# Designing a minibinder against a GNAT acetyltransferase

The target was a GNAT family acetyltransferase from Eubacteriales.

Target sequence: MNGNIRKANAQDYQQVERLMQQVHILHANWRPDIYKHCSVVLSEERFLEHIKNEEIVVLEKENSVIGVMIYLTRNISGGLMQDRKILFIDALAVDEKERGNGFGHQLLDYLVRLYKDLQYDGLELQVNAKNLTAMELYTKYGFTPKSINMELL

Starting binder sequence: MISLFSFQHLFDAFIENPGIGSGVVSIENLNYRIRLRYERIDDDEYLVEIEITDKKSGSSVRKEFYIQFKNIYDELKKAFEEVLKEFKESQ

This is the structural model for those sequences.
């Protein structure tokens, strides 16, 4: 693998927003009833907050940002439920020109090391039902469905 | 600081883990924790406590709400936004 994963910095904004646009455009095309086409997907203000909160990493190749991942901690406890502490993947994007080269897997490997270092119970995410490429990545990586949201329109 | 995505994650944690009666969910990062404690009072209503904490200073804003099950998403969002507004004003 010839990419380097690092914490994002403020100079990464334009490259990160480009990747966020690529993913958002796919969602807006799959579900135009749910997602709008937007001129800005991740505002610079929110991007800088992710950096301040240490919840965003980038994958750099040859001085270009070609991947980004945003994550947060989720805790569940009490009641009739088992206690659980997990990292939730809020966004994972790889430059469309670089897809199929194992960079998504490399980003997931980073989070696996992180949740184990934090002594968390695992990783969770949500994936659009029409995103067959991402579902294949996650399934091959070892994710299994936790729950499924259904709709009748 | 605290985004619309944080509410969606808090809400998803609340409803995706089918609990009957009561429980606690939270989301957090390095600087902030958002905690939701809930107790089902009857078929129609929850008692909910929402707390936002600045983990560096230890300061927090915590409020309780009676939330109707019928419109749970919109009522929780409104409650969350009220706590968030007060938290921001206390900064």
């Amino acid at each position: 693998m010839n990419g380097n994963i690092r914490k994002a910095n403020a100079q990464d904004y334009q490259q990160v927003e480009r990747l966020m646009q690529q993913v958002h455009i796919l969602h807006a095309n799959w579900r135009p009833d749910i997602y709008k086409h937007c001129s800005v997907v991740l505002s610079e203000e929110r991007f800088l907050e992710h950096i301040k909160n240490e919840e965003i990493v980038v994958l750099e190749k040859e001085n270009s940002v070609i991947g980004v991942m945003i994550y947060l901690t989720r805790n569940i406890s009490g009641g009739l439920m088992q206690d659980r502490k997990i990292l939730f993947i809020d966004a994972l994007a790889v430059d469309e020109k670089e897809r199929g080269n194992g960079f998504g897997h490399q980003l997931l490997d980073y989070l696996v090391r992180l949740y184990k270092d934090l002594q968390y119970d695992g990783l969770e995410l949500q994936v659009n039902a029409k995103n067959l490429t991402a579902m294949e990545l996650y399934t091959k990586y070892g994710f299994t469905p936790k729950s499924i949201n259904m709709e009748l329109l | 600081m605290i985004s619309l995505f944080s509410f969606q994650h808090l809400f998803d944690a609340f409803i995706e883990n089918p609990g009957i009666g009561s429980g606690v969910v939270s989301i957090e990062n390095l600087n902030y924790r958002i905690r939701l404690r809930y107790e089902r009072i009857d078929d129609d209503e929850y008692l909910v406590e929402i707390e936002i904490t600045d983990k560096k200073s230890g300061s927090s804003v915590r409020k309780e709400f009676y939330i109707q099950f019928k419109n749970i998403y919109d009522e929780l969002k409104k409650a969350f936004e009220e706590v968030l507004k007060e938290f921001k004003e206390s900064q």

All structures and binding effects described here were computed rather than measured.

## The first strand and its neighbouring loops

The first candidate carried I27T, in the binder's first strand, where Ile27 rested against the target's Leu72. The predicted outcome was no change in affinity from the starting design. Thr27 still met Leu72, suggesting that a smaller branched side chain could do the same job.

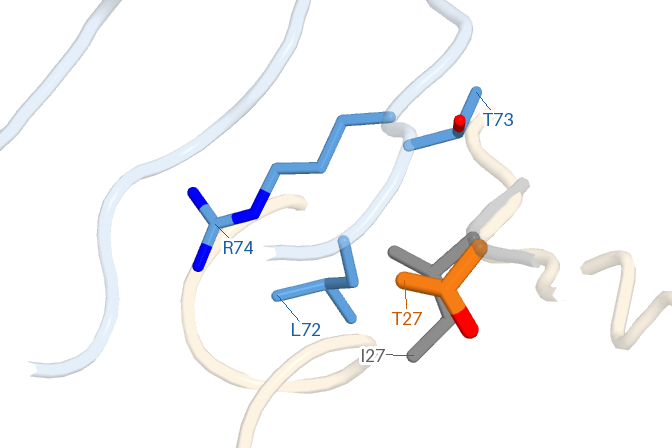
I27T beside the target's Leu72, Thr73 and Arg74, with the old side chain in gray, the new one in orange and target residues in blue. Each close-up shows one of several predicted models, with close polar atoms joined by dashes; the text counts only contacts that most of the models share.

The next candidate paired I27T with L30K, replacing a loop leucine that lay against the target's Asn53 and Glu54. The modelled grip stayed as it was. Lys30 formed a salt bridge with Glu54 and a backbone hydrogen bond with Asn53. Exposed charge pairs often barely repay the cost of shedding water, which may be why neither this nor I27T was worth keeping.

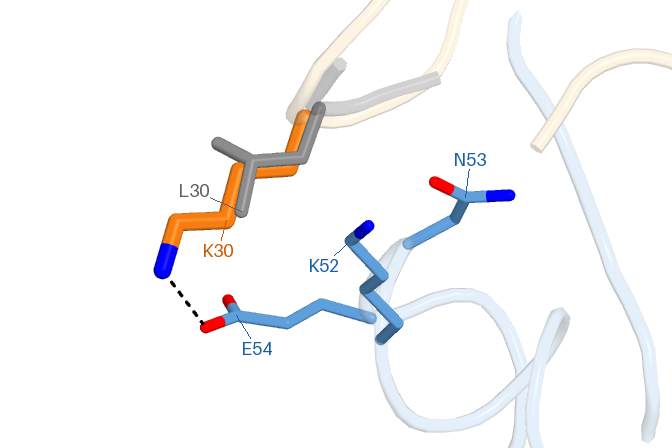
L30K with the target's Lys52, Asn53 and Glu54.

I2V and S26E came together. Ile2, near the binder's amino terminus, had no stable contact, while Ser26 hydrogen-bonded to the target's Asn75 through backbone and side chain. Predicted affinity was level with the best design so far. Glu26 preserved both bonds and Val2 only grazed the target's Arg46, so little had changed.

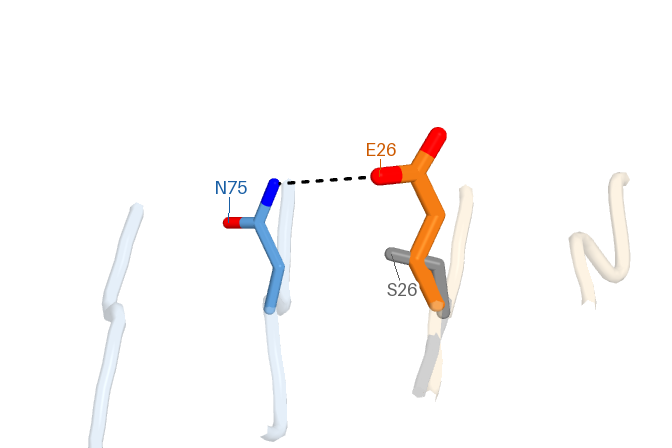
S26E with the target's Asn75.

V25I enlarged a strand residue that leaned on the target's Ile76. In the model, the binder was no more or less sticky. Ile25 made the same hydrophobic contact, and its extra carbon apparently added little.

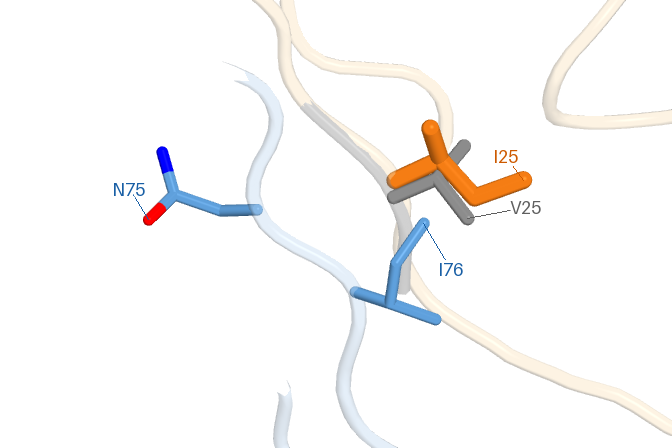
V25I with the target's Asn75 and Ile76.

V24T and N29Y altered both ends of the strand. Val24 paired its backbone with the target's Ser77, while Asn29 touched the target's Asn53 and hydrogen-bonded to Glu55. The pair was predicted to impair binding severely, and the binder could no longer be placed reliably. A bulky ring might have crowded Asn29's polar site, but this candidate could not separate the two mutations.

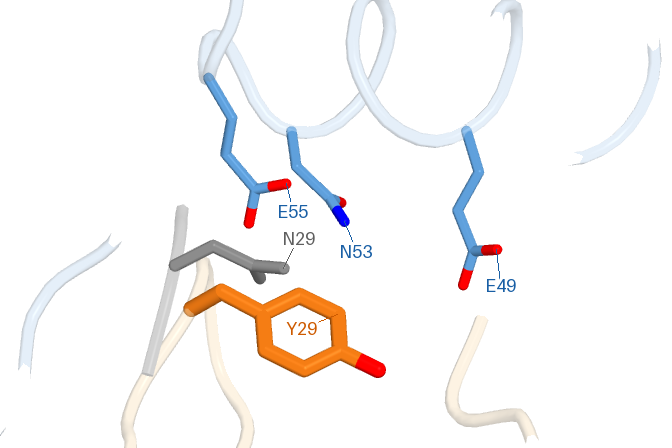
N29Y with the target's Glu49, Asn53 and Glu55.

N17E changed the loop after the binder's first helix, where Asn17 touched the target's Met81. The computed result was unchanged affinity. Glu17 kept that contact without finding a salt bridge, so its charge seemed to contribute little.

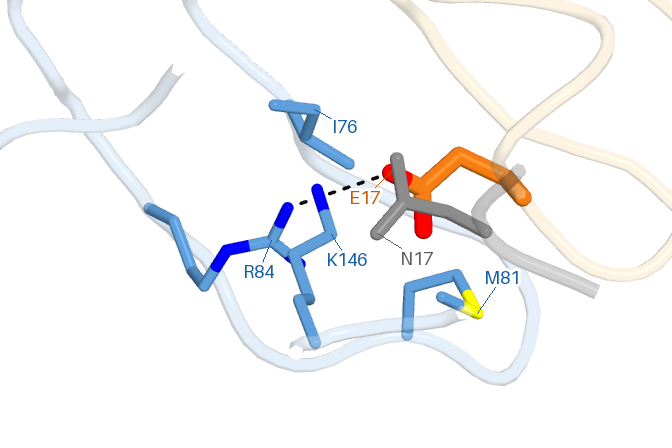
N17E with the target's Ile76, Met81, Arg84 and Lys146.

## The second helix

E81K reversed a charge in the binder's second helix, at a position with no lasting target contact. The predicted hold was neither tighter nor looser. Lys81 made no contact either, and was presumably too distant to matter. The starting design remained the best so far.

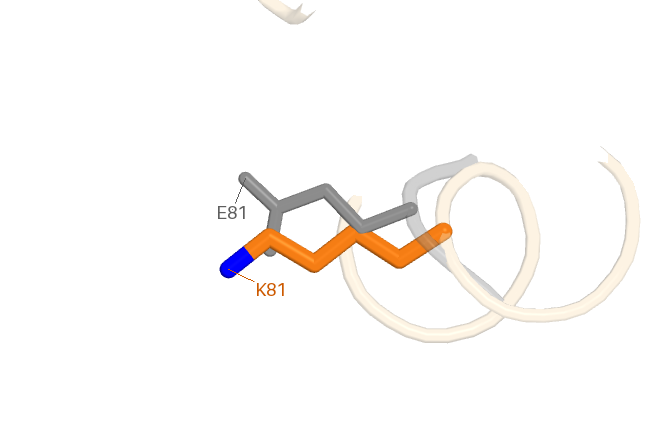
E81K, with no target residue near enough to be drawn.

## The strand pairing and its flanks

G19E was combined with E28V. The binder's Gly19 sat in a loop without a steady partner, while Glu28 lay against the target's Thr73 and paired with its backbone. Expected affinity matched the best design so far. Glu19 found no partner and Val28 kept both interactions, although the binder's Ser26 lost a hydrogen bond to the target's Asn75. Backbone pairing does not require one particular side chain, which may explain the tolerance.

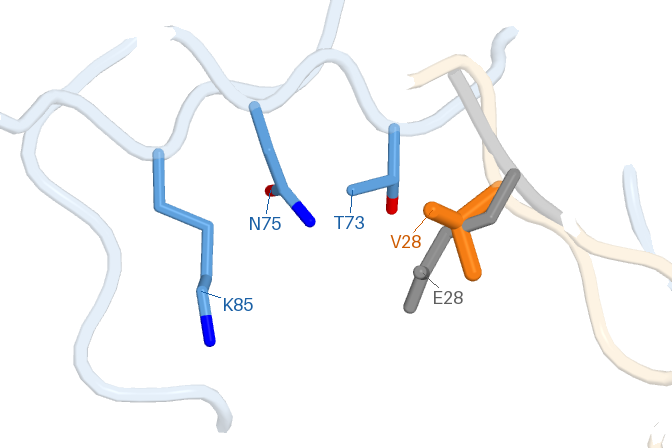
E28V with the target's Thr73, Asn75 and Lys85.

The next candidate joined S26E and E28V, at the positions facing the target's Asn75 and Thr73. Together they made the binder stickier in the prediction, and both were carried forward. Glu26 now packed against Asn75 as well as hydrogen-bonding to it, and Val28 held on to Thr73. Elsewhere, the binder's Phe5 reached the target's His50, while Asn29 let go of Glu55.

Valine favors strands, and it may have steadied the pairing while the longer glutamate covered more of Asn75. Each mutation had been neutral alongside a different partner, however, so neither could take the credit alone.

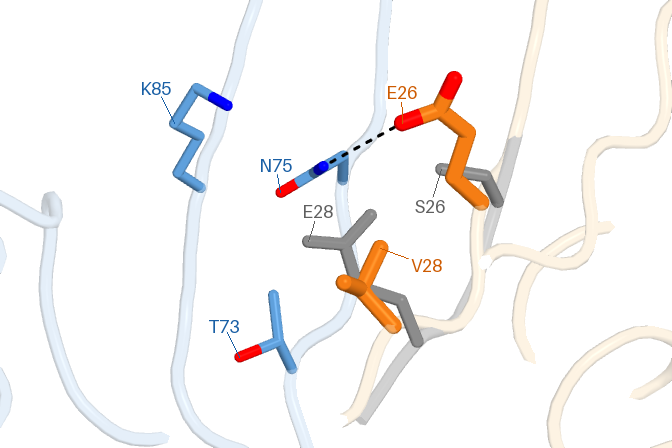
E28V and S26E with the target's Thr73, Asn75 and Lys85.

V24T was then tried alone, again where the binder's backbone paired with the target's Ser77. It probably made no difference to binding, according to the model, and was not kept. Thr24, similar in shape to valine, preserved the pairing. This pointed to N29Y as the likelier cause of the earlier collapse, although the surrounding sequence had since changed.

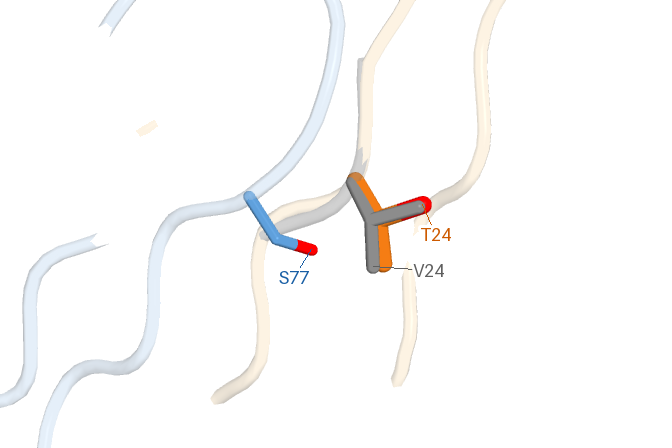
V24T with the target's Ser77.

A13K and L30H followed. Ala13, in the binder's first helix, sat against the target's Arg74. Leu30 touched the target's Asn53 and Glu54 and now shared a backbone hydrogen bond with Asn53. The predicted outcome was a large loss of affinity, with no dependable bound arrangement. Lysine would have put bulk and positive charge next to an arginine, a plausible cause. Position 30 had accepted lysine earlier, but that did not clear histidine.

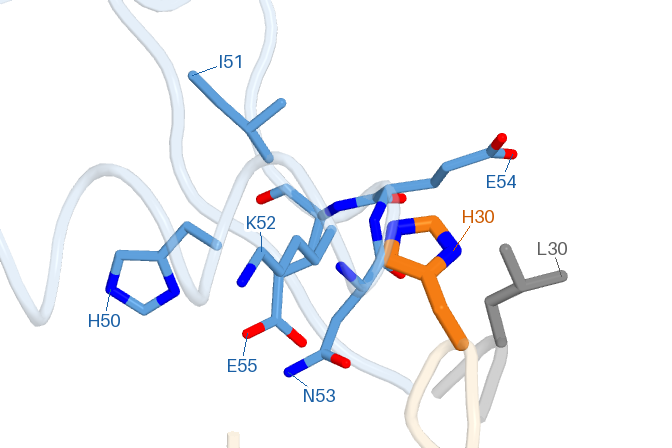
L30H, laid onto the earlier design's pose, with the target's residues His50 through Glu55.

V25W came with Y32A. Val25 rested on the target's Ile76, while Tyr32, in the binder's second strand, only brushed the target's Asn53. The modelled grip loosened sharply. Trp25 still touched Ile76, Ala32 had no stable contact, and the binder's Ile27 lost a contact with the target's Arg74. These small shifts did not explain so large a drop. Tryptophan may have been too big where valine and isoleucine fitted, or losing tyrosine may have weakened the binder's own fold.

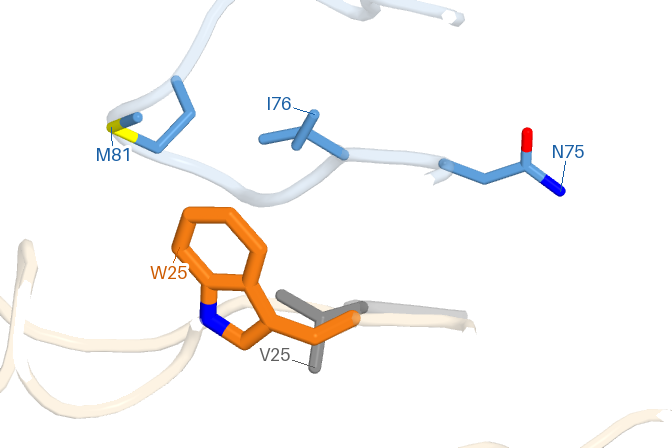
V25W with the target's Asn75, Ile76 and Met81.

## The first helix and the adjoining strand

S6Y replaced a serine in the binder's first helix that had no steady contact with the target. Predicted affinity rose above the best design so far, and the mutation was adopted. Tyr6 packed against the target's Glu49, Glu55 and Leu72 and hydrogen-bonded to Asn53 and Glu55. Its long side chain with a polar tip probably bridged a gap that serine could not span.

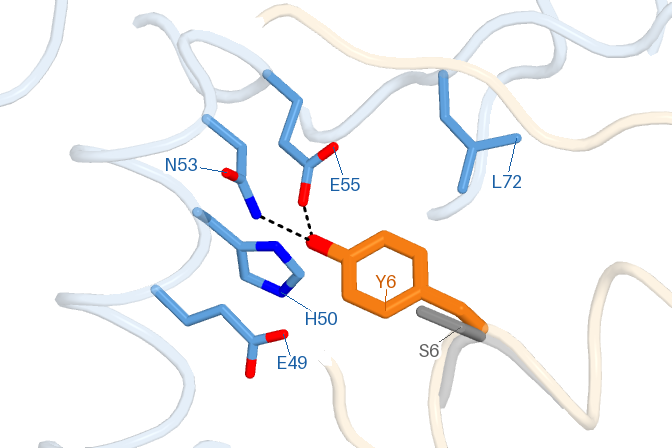
S6Y with the target's Glu49, His50, Asn53, Glu55 and Leu72.

The next candidate combined I2V with Y6E. Ile2 now skimmed the target's Glu49, and Tyr6 held the contacts just described. The binder was computed to be stickier still, and both mutations were kept. Val2 had no stable contact. Glu6 gave up the tyrosine's interactions but formed a salt bridge with the target's Arg46, which also gained a hydrogen bond from the binder's Ser3.

Engaging Arg46 may have outweighed both the lost packing and Glu6's proximity to the like-charged Glu55 of the target. The contacts made Y6E the likelier contributor, although it was never tested alone.

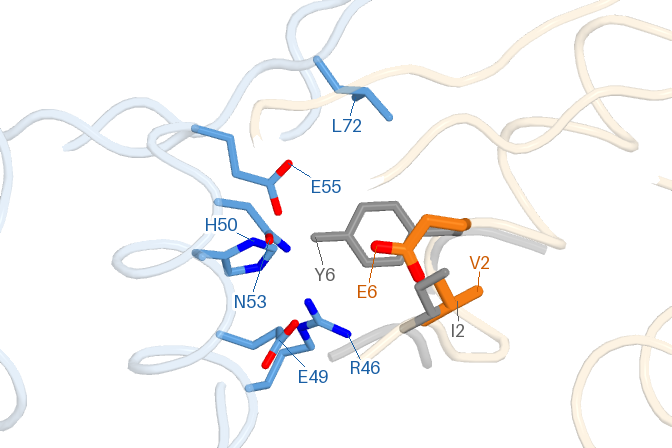
Y6E and I2V with the target's Arg46, Glu49, His50, Asn53, Glu55 and Leu72.

D12N was paired with I27R. The binder's helical Asp12 made only glancing contact with the target's Arg74, while Ile27 lay against Leu72 and Arg74. The pair was predicted to impair binding greatly and was discarded. Asn12 remained peripheral. Arg27 kept Leu72 and formed a salt bridge with the target's Glu55, but no longer packed against Arg74. The binder's Phe5 also lost the target's His50 and Asp90, and Ser3 lost its bond to Arg46.

Both mutations made the surroundings of Arg74 more positive, which may have displaced the helix. New hydrogen bonds from the binder's Asn17 to the target's Arg84 and Lys146 evidently did not compensate.

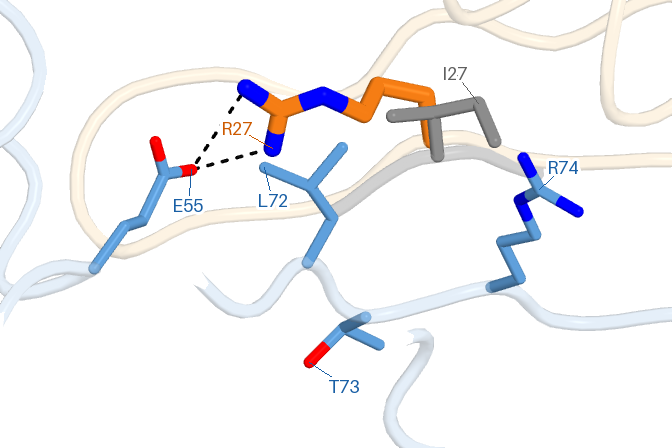
I27R with the target's Glu55, Leu72, Thr73 and Arg74.

## The whole interface

The best design overall carried I2V, S6E, S26E and E28V relative to the start. It was predicted to bind far better than the starting design, with a confidently modelled interface.

Final binder sequence: MVSLFEFQHLFDAFIENPGIGSGVVEIVNLNYRIRLRYERIDDDEYLVEIEITDKKSGSSVRKEFYIQFKNIYDELKKAFEEVLKEFKESQ

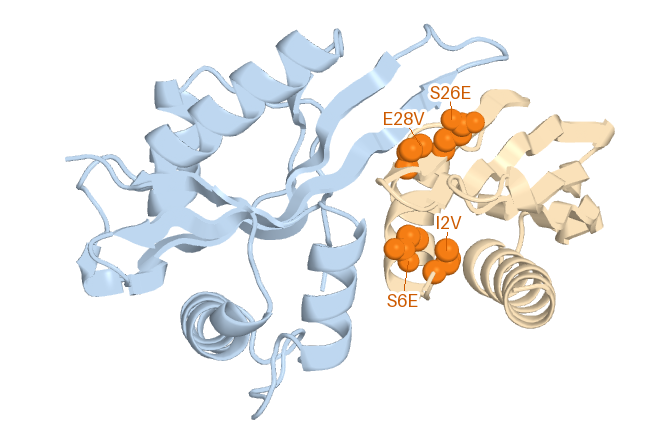
The final complex, with the target in pale blue, the binder in pale orange and the side chains that differ from the start as orange spheres.

The predictions favored a binder strand whose positions 24, 26 and 28 paired with the target's backbone at Ser77, Asn75 and Thr73. Glutamate at 26 with valine at 28 did best. Between them, modest branched side chains suited the target's hydrophobic residues: valine or isoleucine at 25 against Ile76, and isoleucine or threonine at 27 against Leu72. Beyond the strand, the binder's Asn29, Leu30 and Asn31 gathered around the target's Asn53.

On the helix, the predictions favored a position 6 long enough to reach the target, with tyrosine helpful and glutamate, paired with Arg46, in the best design. The binder's Phe5 lay against the target's Arg46, His50 and Asp90, His9 hydrogen-bonded to Arg74 and Asp90, and Glu16 paired with Lys146. These three were never mutated, so their importance was inferred from contacts alone.

The predictions argued against added positive charge near the target's Arg74, as at binder positions 13 and 27, and against large aromatic rings at 25 and 29. Each of those warnings came from a double mutant, so the blame remained uncertain.